Notebook: antibody Fv mutants against a beta-lactamase inhibitor

The target is the beta-lactamase inhibitor BLIP from Gallaecimonas, possibly one domain of it, and the binder is an antibody Fv whose VH is called HC and VL is called LC, each numbered sequentially as shown.

Target sequence: MKRWILPFALMAALAGCSKVTLENYDKLSVGMKKADVEALLGKADSCGDAVLKAQSCQWKSGDKTITVQFLGDTVAVYSRAGF

Starting binder, the first baseline: VH: QVQLQESGPGLVAPSQSLSITCTVSGFSLANSVINWVRQPPGKGLEWLGMIQSNGNTAYNSALKSRLSISKDNSKSQVFLKMNSLHTDDTARYYCARELFFIAYYWGQGTTVTVSS VL: DIVLTQSPASLSASVGETVTITCRASGNVFIFVAWYQQKQGKSPQLLVYYADNLLDGVPSRFSGSGSGTQYSLKINSLQPDDFGSYYCQHLGPDLTFGGGTKLEIK

The two are predicted to dock like this:
């Protein structure tokens, strides 16, 4: 039990500390600046190559994904999967 | 090396259907978003619709009942079909490859005249 | 649905003059505006994206500006090659275009 005292509690604590949540997703809006998205969600886990200063970035926690399409530094489209 | 080229019928009678083929090269159609835009003589640009990489389509709401967009990735072709033609459908028809909501690469367009 | 109203619909100007073309959106478009030039008989070509970003290779006498619902394209010191039609576009899923501005030599 001591070696395993946190299998669900640790997972629940890590999930509770994760910023990839439905609550934070609902705070996203078109027109937000990338800096404000990163203040909300943390640094993106991955971003694609920039083309015409446009870039798609993803935040992941387990099976949960938030994807944000930036045009320049401004949010144009965002979506979620696995929630 | 990105190229788009439209091919259409030129002259079509009213009430008939229009079919235009956009043949593309220099990029993967399967991974691209293609838009259709028309321009009546002496008038402005009018967005008709688009097809996404996964085959999902969207249309100008005023024209939606008459439009169909499809593609064949293996042939590198995108198809525009418009039914129930009017003389007001006389225009130059363009296909364009979109980069992040920007119509960046354009074909030369093909003129379609709808006349008896 | 966003509607773009461009003005003027046409204007005449001389080489060397400065002109401004405006694009008014029916709602906030958050700098998601592009500008295109179309010369007679040619396809549109991108000039400016995200309101104020000039595409590489476009002369610096072109500039874009605006925010919210109001956007402008300014052309300083017009050259003969600048005459043609200009369109704004909302960078949204339906690629809404403005009505266009025809710029003619005086």
């Amino acid at each position: 039990m001591k070696r395993w005292i946190l299998p669900f509690a640790l997972m629940a604590a890590l999930a509770g500390c994760s910023k990839v949540t439905l609550e934070n997703y609902d705070k996203l809006s078109v027109g937000m600046k990338k800096a404000d998205v990163e203040a909300l969600l943390g640094k993106a886990d991955s971003c694609g190559d920039a083309v015409l200063k446009a870039q798609s970035c993803q935040w992941k926690s387990g099976d949960k994904t938030i994807t944000v399409q930036f045009l320049g530094d401004t949010v144009a489209v965002y979506s979620r999967a696995g929630f | 090396q990105v190229q788009l080229q439209e091919s259409g019928p030129g002259l079509v009678a009213p009430s008939q259907s229009l079919s235009i083929t956009c043949t593309v090269s220099g990029f993967s159609l399967a991974n691209s978003v293609i838009n259709w835009v028309r321009q009546p003589p002496g008038k402005g640009l009018e967005w008709l619709g688009m097809i996404q990489s996964n085959g999902n389509t969207a249309y100008n709401s005023a024209l939606k009942s008459r439009l169909s967009i499809s593609k064949d990735n293996s042939k590198s072709q995108v198809f525009l079909k418009m039914n129930s033609l009017h003389t007001d459908d006389t225009a130059r028809y363009y296909c364009a490859r979109e980069l992040f909501f920007i119509a960046y690469y354009w074909g030369q367009g093909t003129t379609v005249t709808v006349s008896s | 649905d966003i509607v773009l109203t461009q003005s003027p619909a046409s204007l005449s100007a001389s080489v060397g003059e400065t002109v401004t073309i405006t694009c008014r959106a029916s709602g906030n478009v958050f700098i998601f505006v592009a500008w295109y030039q179309q010369k007679q008989g040619k396809s549109p070509q991108l000039l400016v994206y995200y309101a104020d970003n000039l595409l590489d290779g476009v002369p610096s006498r072109f500039s874009g500006s605006g925010s919210g619902t109001q956007y402008s394209l300014k052309i300083n010191s017009l050259q003969p090659d600048d005459f043609g039609s200009y369109y704004c576009q909302h960078l949204g899923p339906d690629l809404t275009f403005g009505g266009g501005t025809k710029l003619e030599i005086k």

The structures and effects below are all computed, read from predicted models of the binding interface, and none is measured.

1. The first mutant carries one swap, LC G92->S, in CDR-L3. In the baseline, G92 has no steady contact with the target. The swap adds a small hydroxyl side chain. By the model, the mutant is about as likely to bind as before, and the baseline stays. S92 also finds no steady target contact, so a small polar group here probably has nothing to act on.

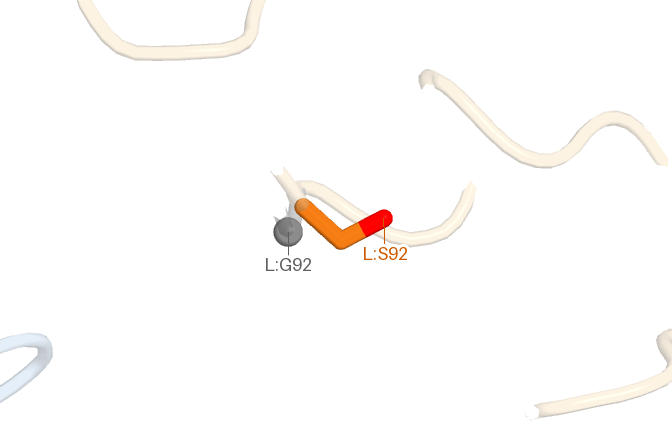
Close-up of LC G92->S, old side chain gray and new one orange, with no target residue near enough to be drawn. The close-ups each come from a single predicted structure, whose polar contacts are dashed; some don't hold up in repeat predictions, and the text doesn't count them.

2. Next is HC F100->Y, in CDR-H3. F100 lies against target V51, A54, Q69 and L71, a mostly nonpolar patch with one polar member. Tyrosine keeps the aromatic ring and adds a hydroxyl. The swap is predicted to leave binding essentially unchanged, so the baseline stays. Y100 touches the same four residues, which suggests that the ring does most of the work and the hydroxyl adds little.

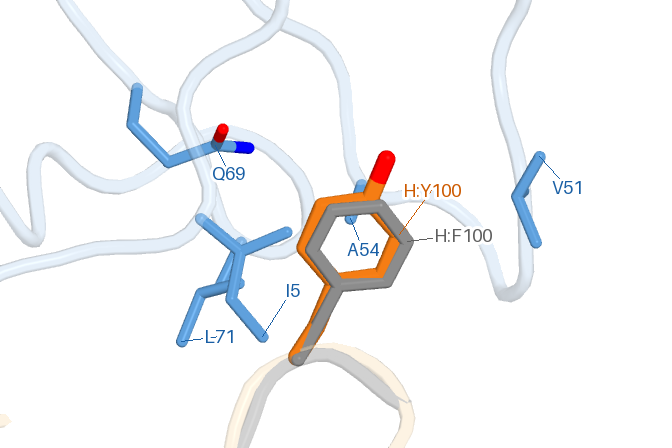
Close-up of HC F100->Y, the old binder laid onto the new pose, with target I5, V51, A54, Q69 and L71.

3. This mutant has HC L99->D, also in CDR-H3. L99 rests on target L52, one nonpolar side chain against another, and the swap puts a negative charge in its place. It is computed to be strongly unfavorable, and the baseline stays. The model gives no trustworthy placement for D99, so its new contacts can't be read. A likely reason is that a charged group is a poor partner for leucine.

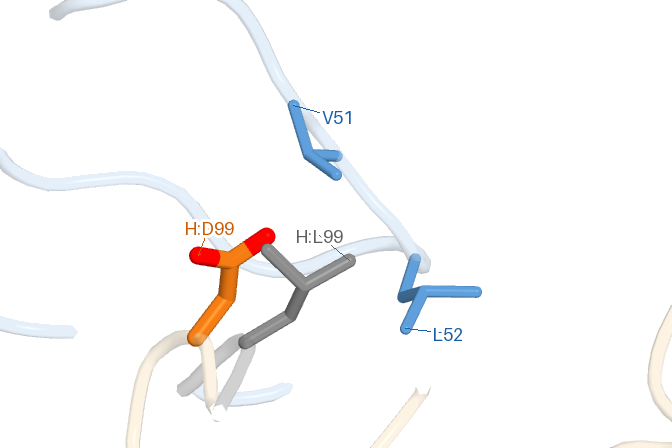
Close-up of HC L99->D, the mutant laid onto the baseline's pose, with target V51 and L52.

4. Four swaps come together: HC F100->L + LC F30->L + LC Y49->V + LC L55->M. In the baseline, HC F100 covers V51, A54, Q69 and L71; LC F30, in CDR-L1, sits on V30 and G31; LC Y49, a framework residue, leans on L52 and K53; and LC L55, in CDR-L2, only grazes L52. Together the swaps are predicted to destabilize the complex severely, and the baseline stays. No reliable pose emerges for any of the four new residues. Three aromatic rings are lost at once, which may matter, but the mutant can't say which swap does the harm.

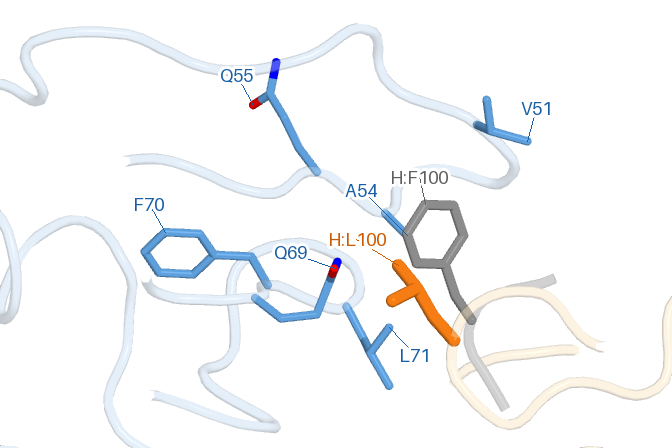
Close-up of HC F100->L, the mutant laid onto the baseline's pose, with target V51, A54, Q55, Q69, F70 and L71.

5. LC N53->D changes a CDR-L2 residue that hydrogen-bonds to target K53. The two side chains are nearly the same size, but aspartate carries a negative charge. The mutant is predicted to bind more tightly, a plain gain, and becomes the new baseline. D53 lies against K53 and forms a salt bridge with it. Opposite charges attract, so trading a neutral partner for an acidic one is the probable source of the gain.

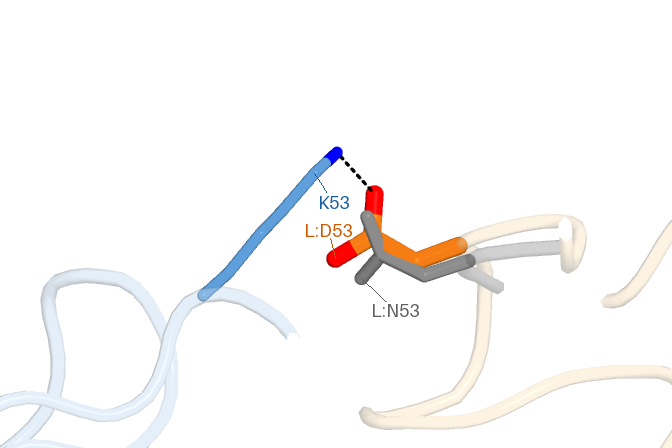
Close-up of LC N53->D, with target K53.

6. HC A58->R places a long, positively charged side chain in CDR-H2, where A58 has no steady contact with the target. By the model, this mutant is neither more nor less likely to bind to any real extent, and the baseline stays. R58 makes no steady contact either. The position seems to lie outside the working interface, where even a large change of side chain goes unnoticed.

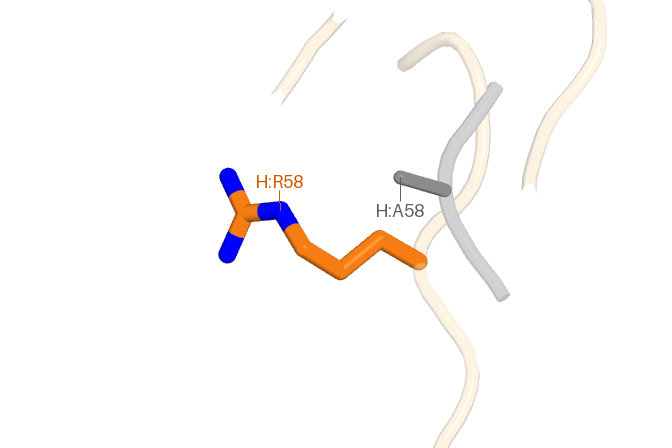
Close-up of HC A58->R, with no target residue near enough to be drawn.

7. HC F100->G returns to the CDR-H3 phenylalanine, which in the current baseline packs against V51, A54 and Q69. Glycine removes the side chain altogether. The swap is predicted to weaken binding, a plain loss though not a collapse, and the baseline stays. G100 only skims A54 and L71, while the neighboring HC L99 picks up V51. That new contact apparently doesn't make up for the missing aromatic surface.

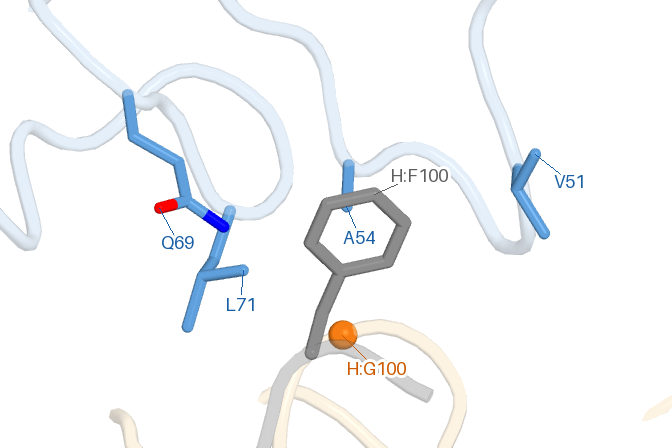
Close-up of HC F100->G, with target V51, A54, Q69 and L71.

8. Another group of four: HC F101->L + LC I31->N + LC F32->H + LC G92->S. In the baseline, HC F101, in CDR-H3, sits on L71 and V77. LC I31, in CDR-L1, just reaches T74, while its neighbor LC F32 covers L71, T74, V75 and A76. LC G92 has no steady contact. The combination is predicted to strengthen binding, a plain gain, and it becomes the new baseline. H32 keeps L71 and A76 and hydrogen-bonds to T74, L101 makes only light contacts, and N31 and S92 make no steady ones. Elsewhere, HC F100 gains Q55 and LC L91 gains L71. A polar ring facing threonine may help, but the credit can't be divided among the swaps, except that G92->S alone changed little in the starting design.

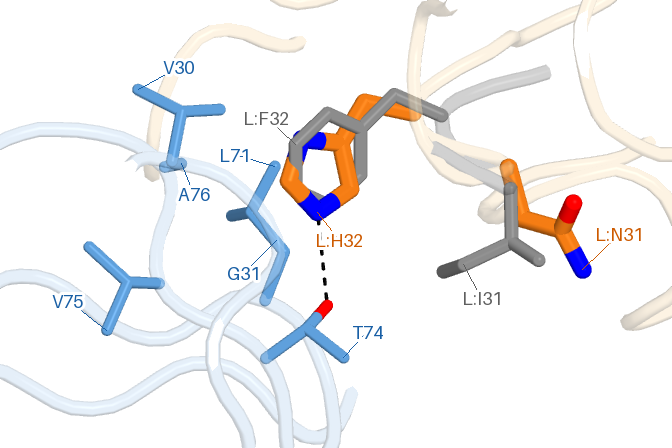
Close-up of LC F32->H and LC I31->N, with target V30, G31, L71, T74, V75 and A76.

9. HC F100->G is tried again, now in the new baseline, where F100 covers V51, A54, Q55 and Q69. This time the mutant is computed to be about as favorable as its parent, and the baseline stays. G100 touches the target only lightly. HC Y104 and LC Y50 lose their contacts with L52, but HC L101 settles on A54 and Q69, and LC S92 reaches A76. These replacements may offset the lost ring, which would explain why the same swap cost more before.

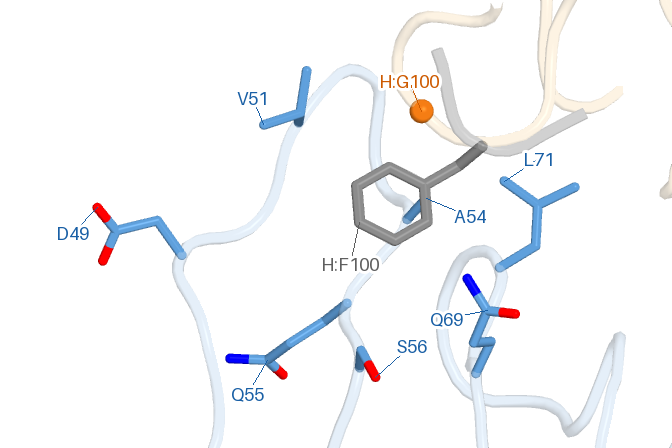
Close-up of HC F100->G in the new baseline, with target D49, V51, A54, Q55, S56, Q69 and L71.

10. HC I102->D puts an acid in CDR-H3 where isoleucine lightly touches target L52. The swap is predicted to destabilize the complex badly, and the baseline stays. D102 has only a faint contact with L71. HC F100 loses Q55, HC Y104 loses L52, and LC Y50 loses its hydrogen bond to the backbone of L52. Since the previous mutant also lost the Y104 and Y50 contacts at little cost, a charge beside leucines, with no partner, is the likelier problem.

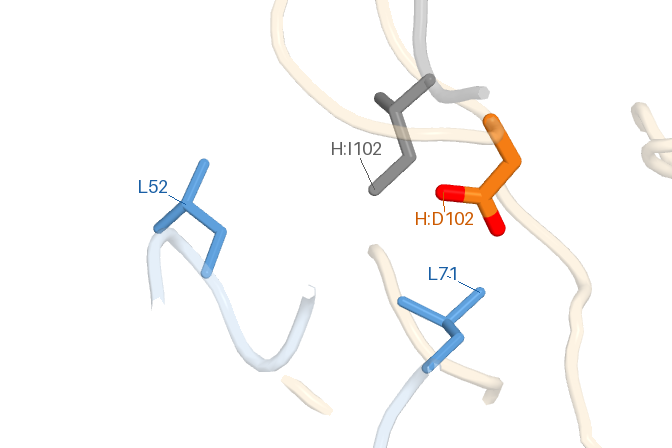
Close-up of HC I102->D, with target L52 and L71.

11. LC D53->S removes the acid that lies on target K53 and forms a salt bridge with it. The serine is smaller and uncharged. Binding is predicted to hold at about the same strength, and the baseline stays. S53 only brushes K53. The salt bridge therefore seems to count for little in this context, although aspartate did better than asparagine earlier; the contacts don't explain the difference.

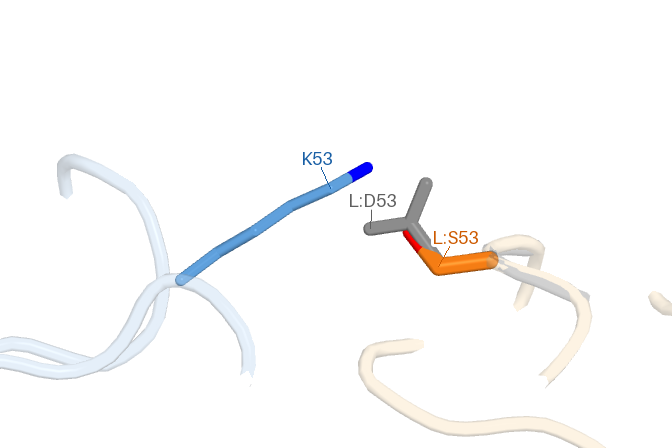
Close-up of LC D53->S, with target K53.

12. The next mutant joins HC F100->Y + HC L101->N + HC Y104->R + LC L91->G. Before the change, F100 covers V51, A54, Q55 and Q69; L101 lightly touches Q69, L71, A76 and V77; Y104 sits on L52; and LC L91, in CDR-L3, rests on L71. By the model, the mutant is far less likely to bind, and the baseline stays. Y100 keeps its contacts and adds L71, and N101 hydrogen-bonds to Q69, but R104 only grazes L52 and G91 has no steady contact. Lost nonpolar and aromatic surface is a plausible cause, with no single swap isolated.

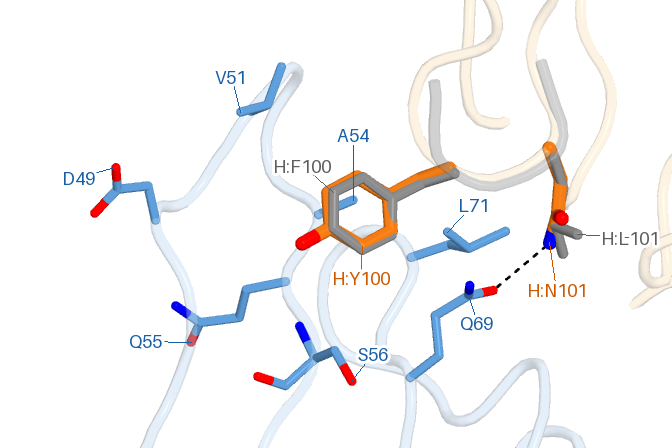
Close-up of HC F100->Y and HC L101->N, with target D49, V51, A54, Q55, S56, Q69 and L71.

13. Here the swaps are HC L101->V + HC I102->L + LC Y50->R + LC L91->G. In the baseline, L101 and I102 touch the target lightly, and L91 rests on L71. LC Y50, in CDR-L2, hydrogen-bonds to the backbone of L52 and covers L52, K53, L71 and G72. The mutant is predicted to bind much more weakly, and the baseline stays. R50 gains a salt bridge with target D73 and L102 now packs on L52, yet Y50's hydrogen bond and its contacts with L52 and K53 are gone. The new charge pair evidently doesn't rescue the combination.

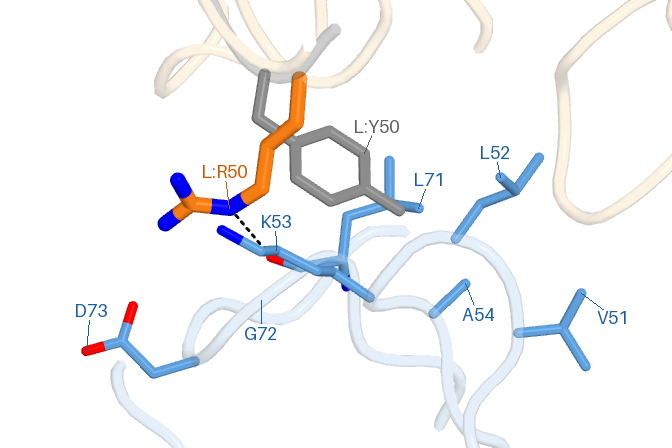
Close-up of LC Y50->R, with target V51, L52, K53, A54, L71, G72 and D73.

14. HC L99->Q + LC F30->I + LC L55->F + LC P93->L spans both chains. L99 lightly touches V51 and L52, F30 sits on V30 and G31, L55 grazes L52, and P93, in CDR-L3, lies on V77. The group is computed to be highly unfavorable, and the baseline stays. Yet Q99 packs on V51, I30 and L93 keep their predecessors' partners, and F55 gains L52. The contacts don't explain this loss, a reminder that a fuller contact list need not mean better predicted binding.

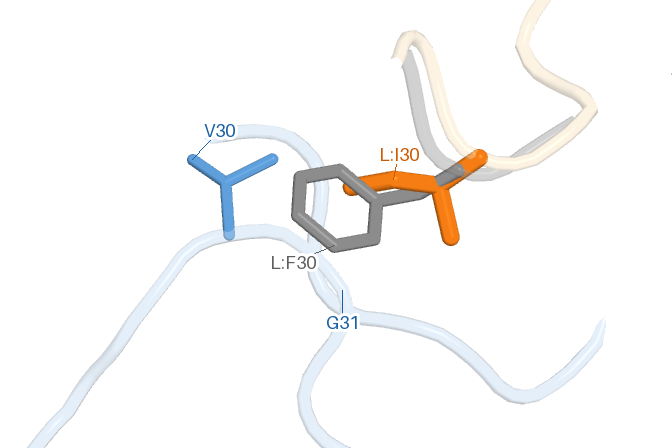
Close-up of LC F30->I, with target V30 and G31.

15. HC L101->P + LC F30->N + LC Y50->F + LC L91->F again changes four contact positions: L101's light touches, F30 on V30 and G31, Y50 with its hydrogen bond to the backbone of L52, and L91 on L71. Together they are predicted to weaken binding greatly, and the baseline stays. N30 keeps only G31, F50 loses L52 along with the hydrogen bond, and F91 shifts to V77. HC F100 also moves, trading V51 and Q55 for A76 and V77. Phenylalanine has no hydroxyl to replace tyrosine's, which may contribute, but the swaps aren't separated.

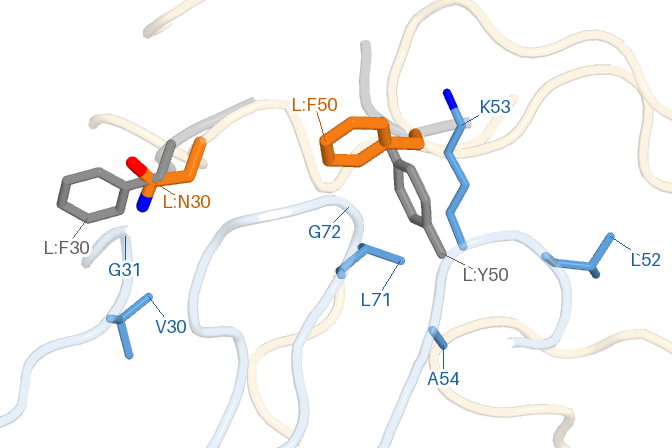
Close-up of LC Y50->F and LC F30->N, with target V30, G31, L52, K53, A54, L71 and G72.

16. LC L95->F enlarges a CDR-L3 residue that has no steady contact with the target. The model expects no real change in binding, and the baseline stays. F95 stays out of contact too, so its added aromatic surface probably has nothing to cover.

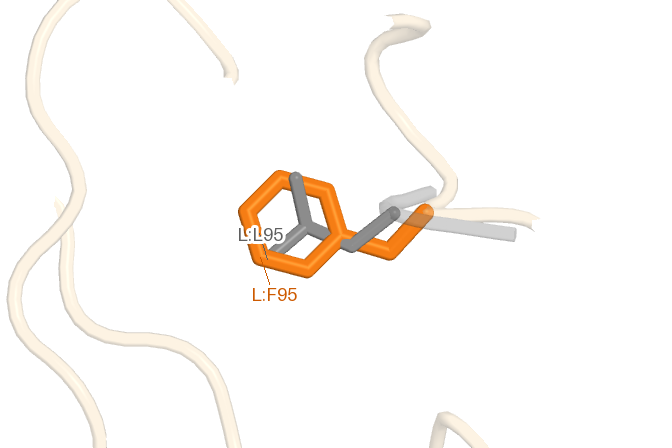
Close-up of LC L95->F, with no target residue near enough to be drawn.

17. HC A58->R is repeated in the current baseline, where A58 still lacks a steady contact. The mutant is predicted to bind about as well as its parent, and the baseline stays. R58 again finds no steady partner, in line with the earlier result.

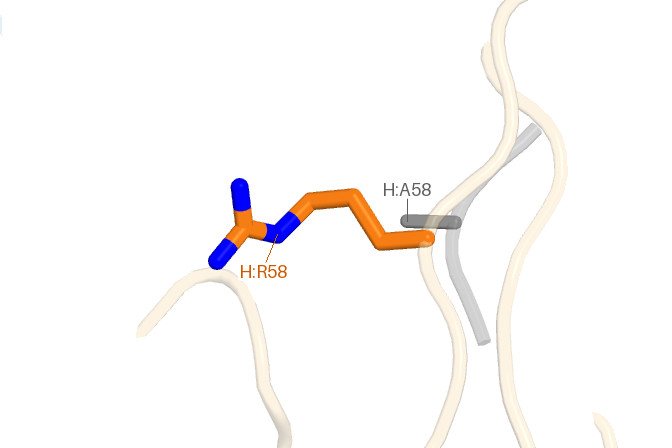
Close-up of HC A58->R in the current baseline, with no target residue near enough to be drawn.

The best design overall is the mutant from paragraph 8, which also carries LC N53->D from paragraph 5. It is predicted to bind far better than the starting design.

Final binder: VH: QVQLQESGPGLVAPSQSLSITCTVSGFSLANSVINWVRQPPGKGLEWLGMIQSNGNTAYNSALKSRLSISKDNSKSQVFLKMNSLHTDDTARYYCARELFLIAYYWGQGTTVTVSS VL: DIVLTQSPASLSASVGETVTITCRASGNVFNHVAWYQQKQGKSPQLLVYYADDLLDGVPSRFSGSGSGTQYSLKINSLQPDDFGSYYCQHLSPDLTFGGGTKLEIK

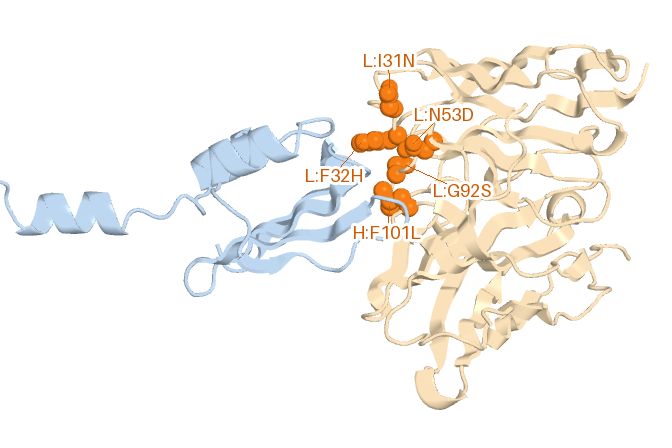
The whole final complex, target pale blue and binder pale orange, with the side chains that differ from the start as orange spheres.

What the predictions favor for this target is a mostly nonpolar and aromatic surface with a few well-placed polar contacts. On HC, positions 99 and 102 face the leucine-rich area and should stay nonpolar, since a lone aspartate at either is computed to be very costly. Position 100 suits an aromatic ring, with F and Y equivalent in the starting design, though glycine becomes tolerable once the surroundings change. Y104 supports L52.

On LC, F30 covers V30 and G31, Y50 combines ring contacts with a hydrogen bond to the backbone of L52, and L91 and P93 cover L71 and V77. Keeping them is the cautious choice, because their replacements failed only in groups. H32 pairs with T74 within a favorable group, so its own share is unknown. Near target K53, aspartate beats asparagine, but serine later matches it, so an acid there is helpful rather than essential. HC 58 and LC 95 offer little to gain. Above all, avoid unpaired acids against the leucines, and avoid replacing several contact residues at once.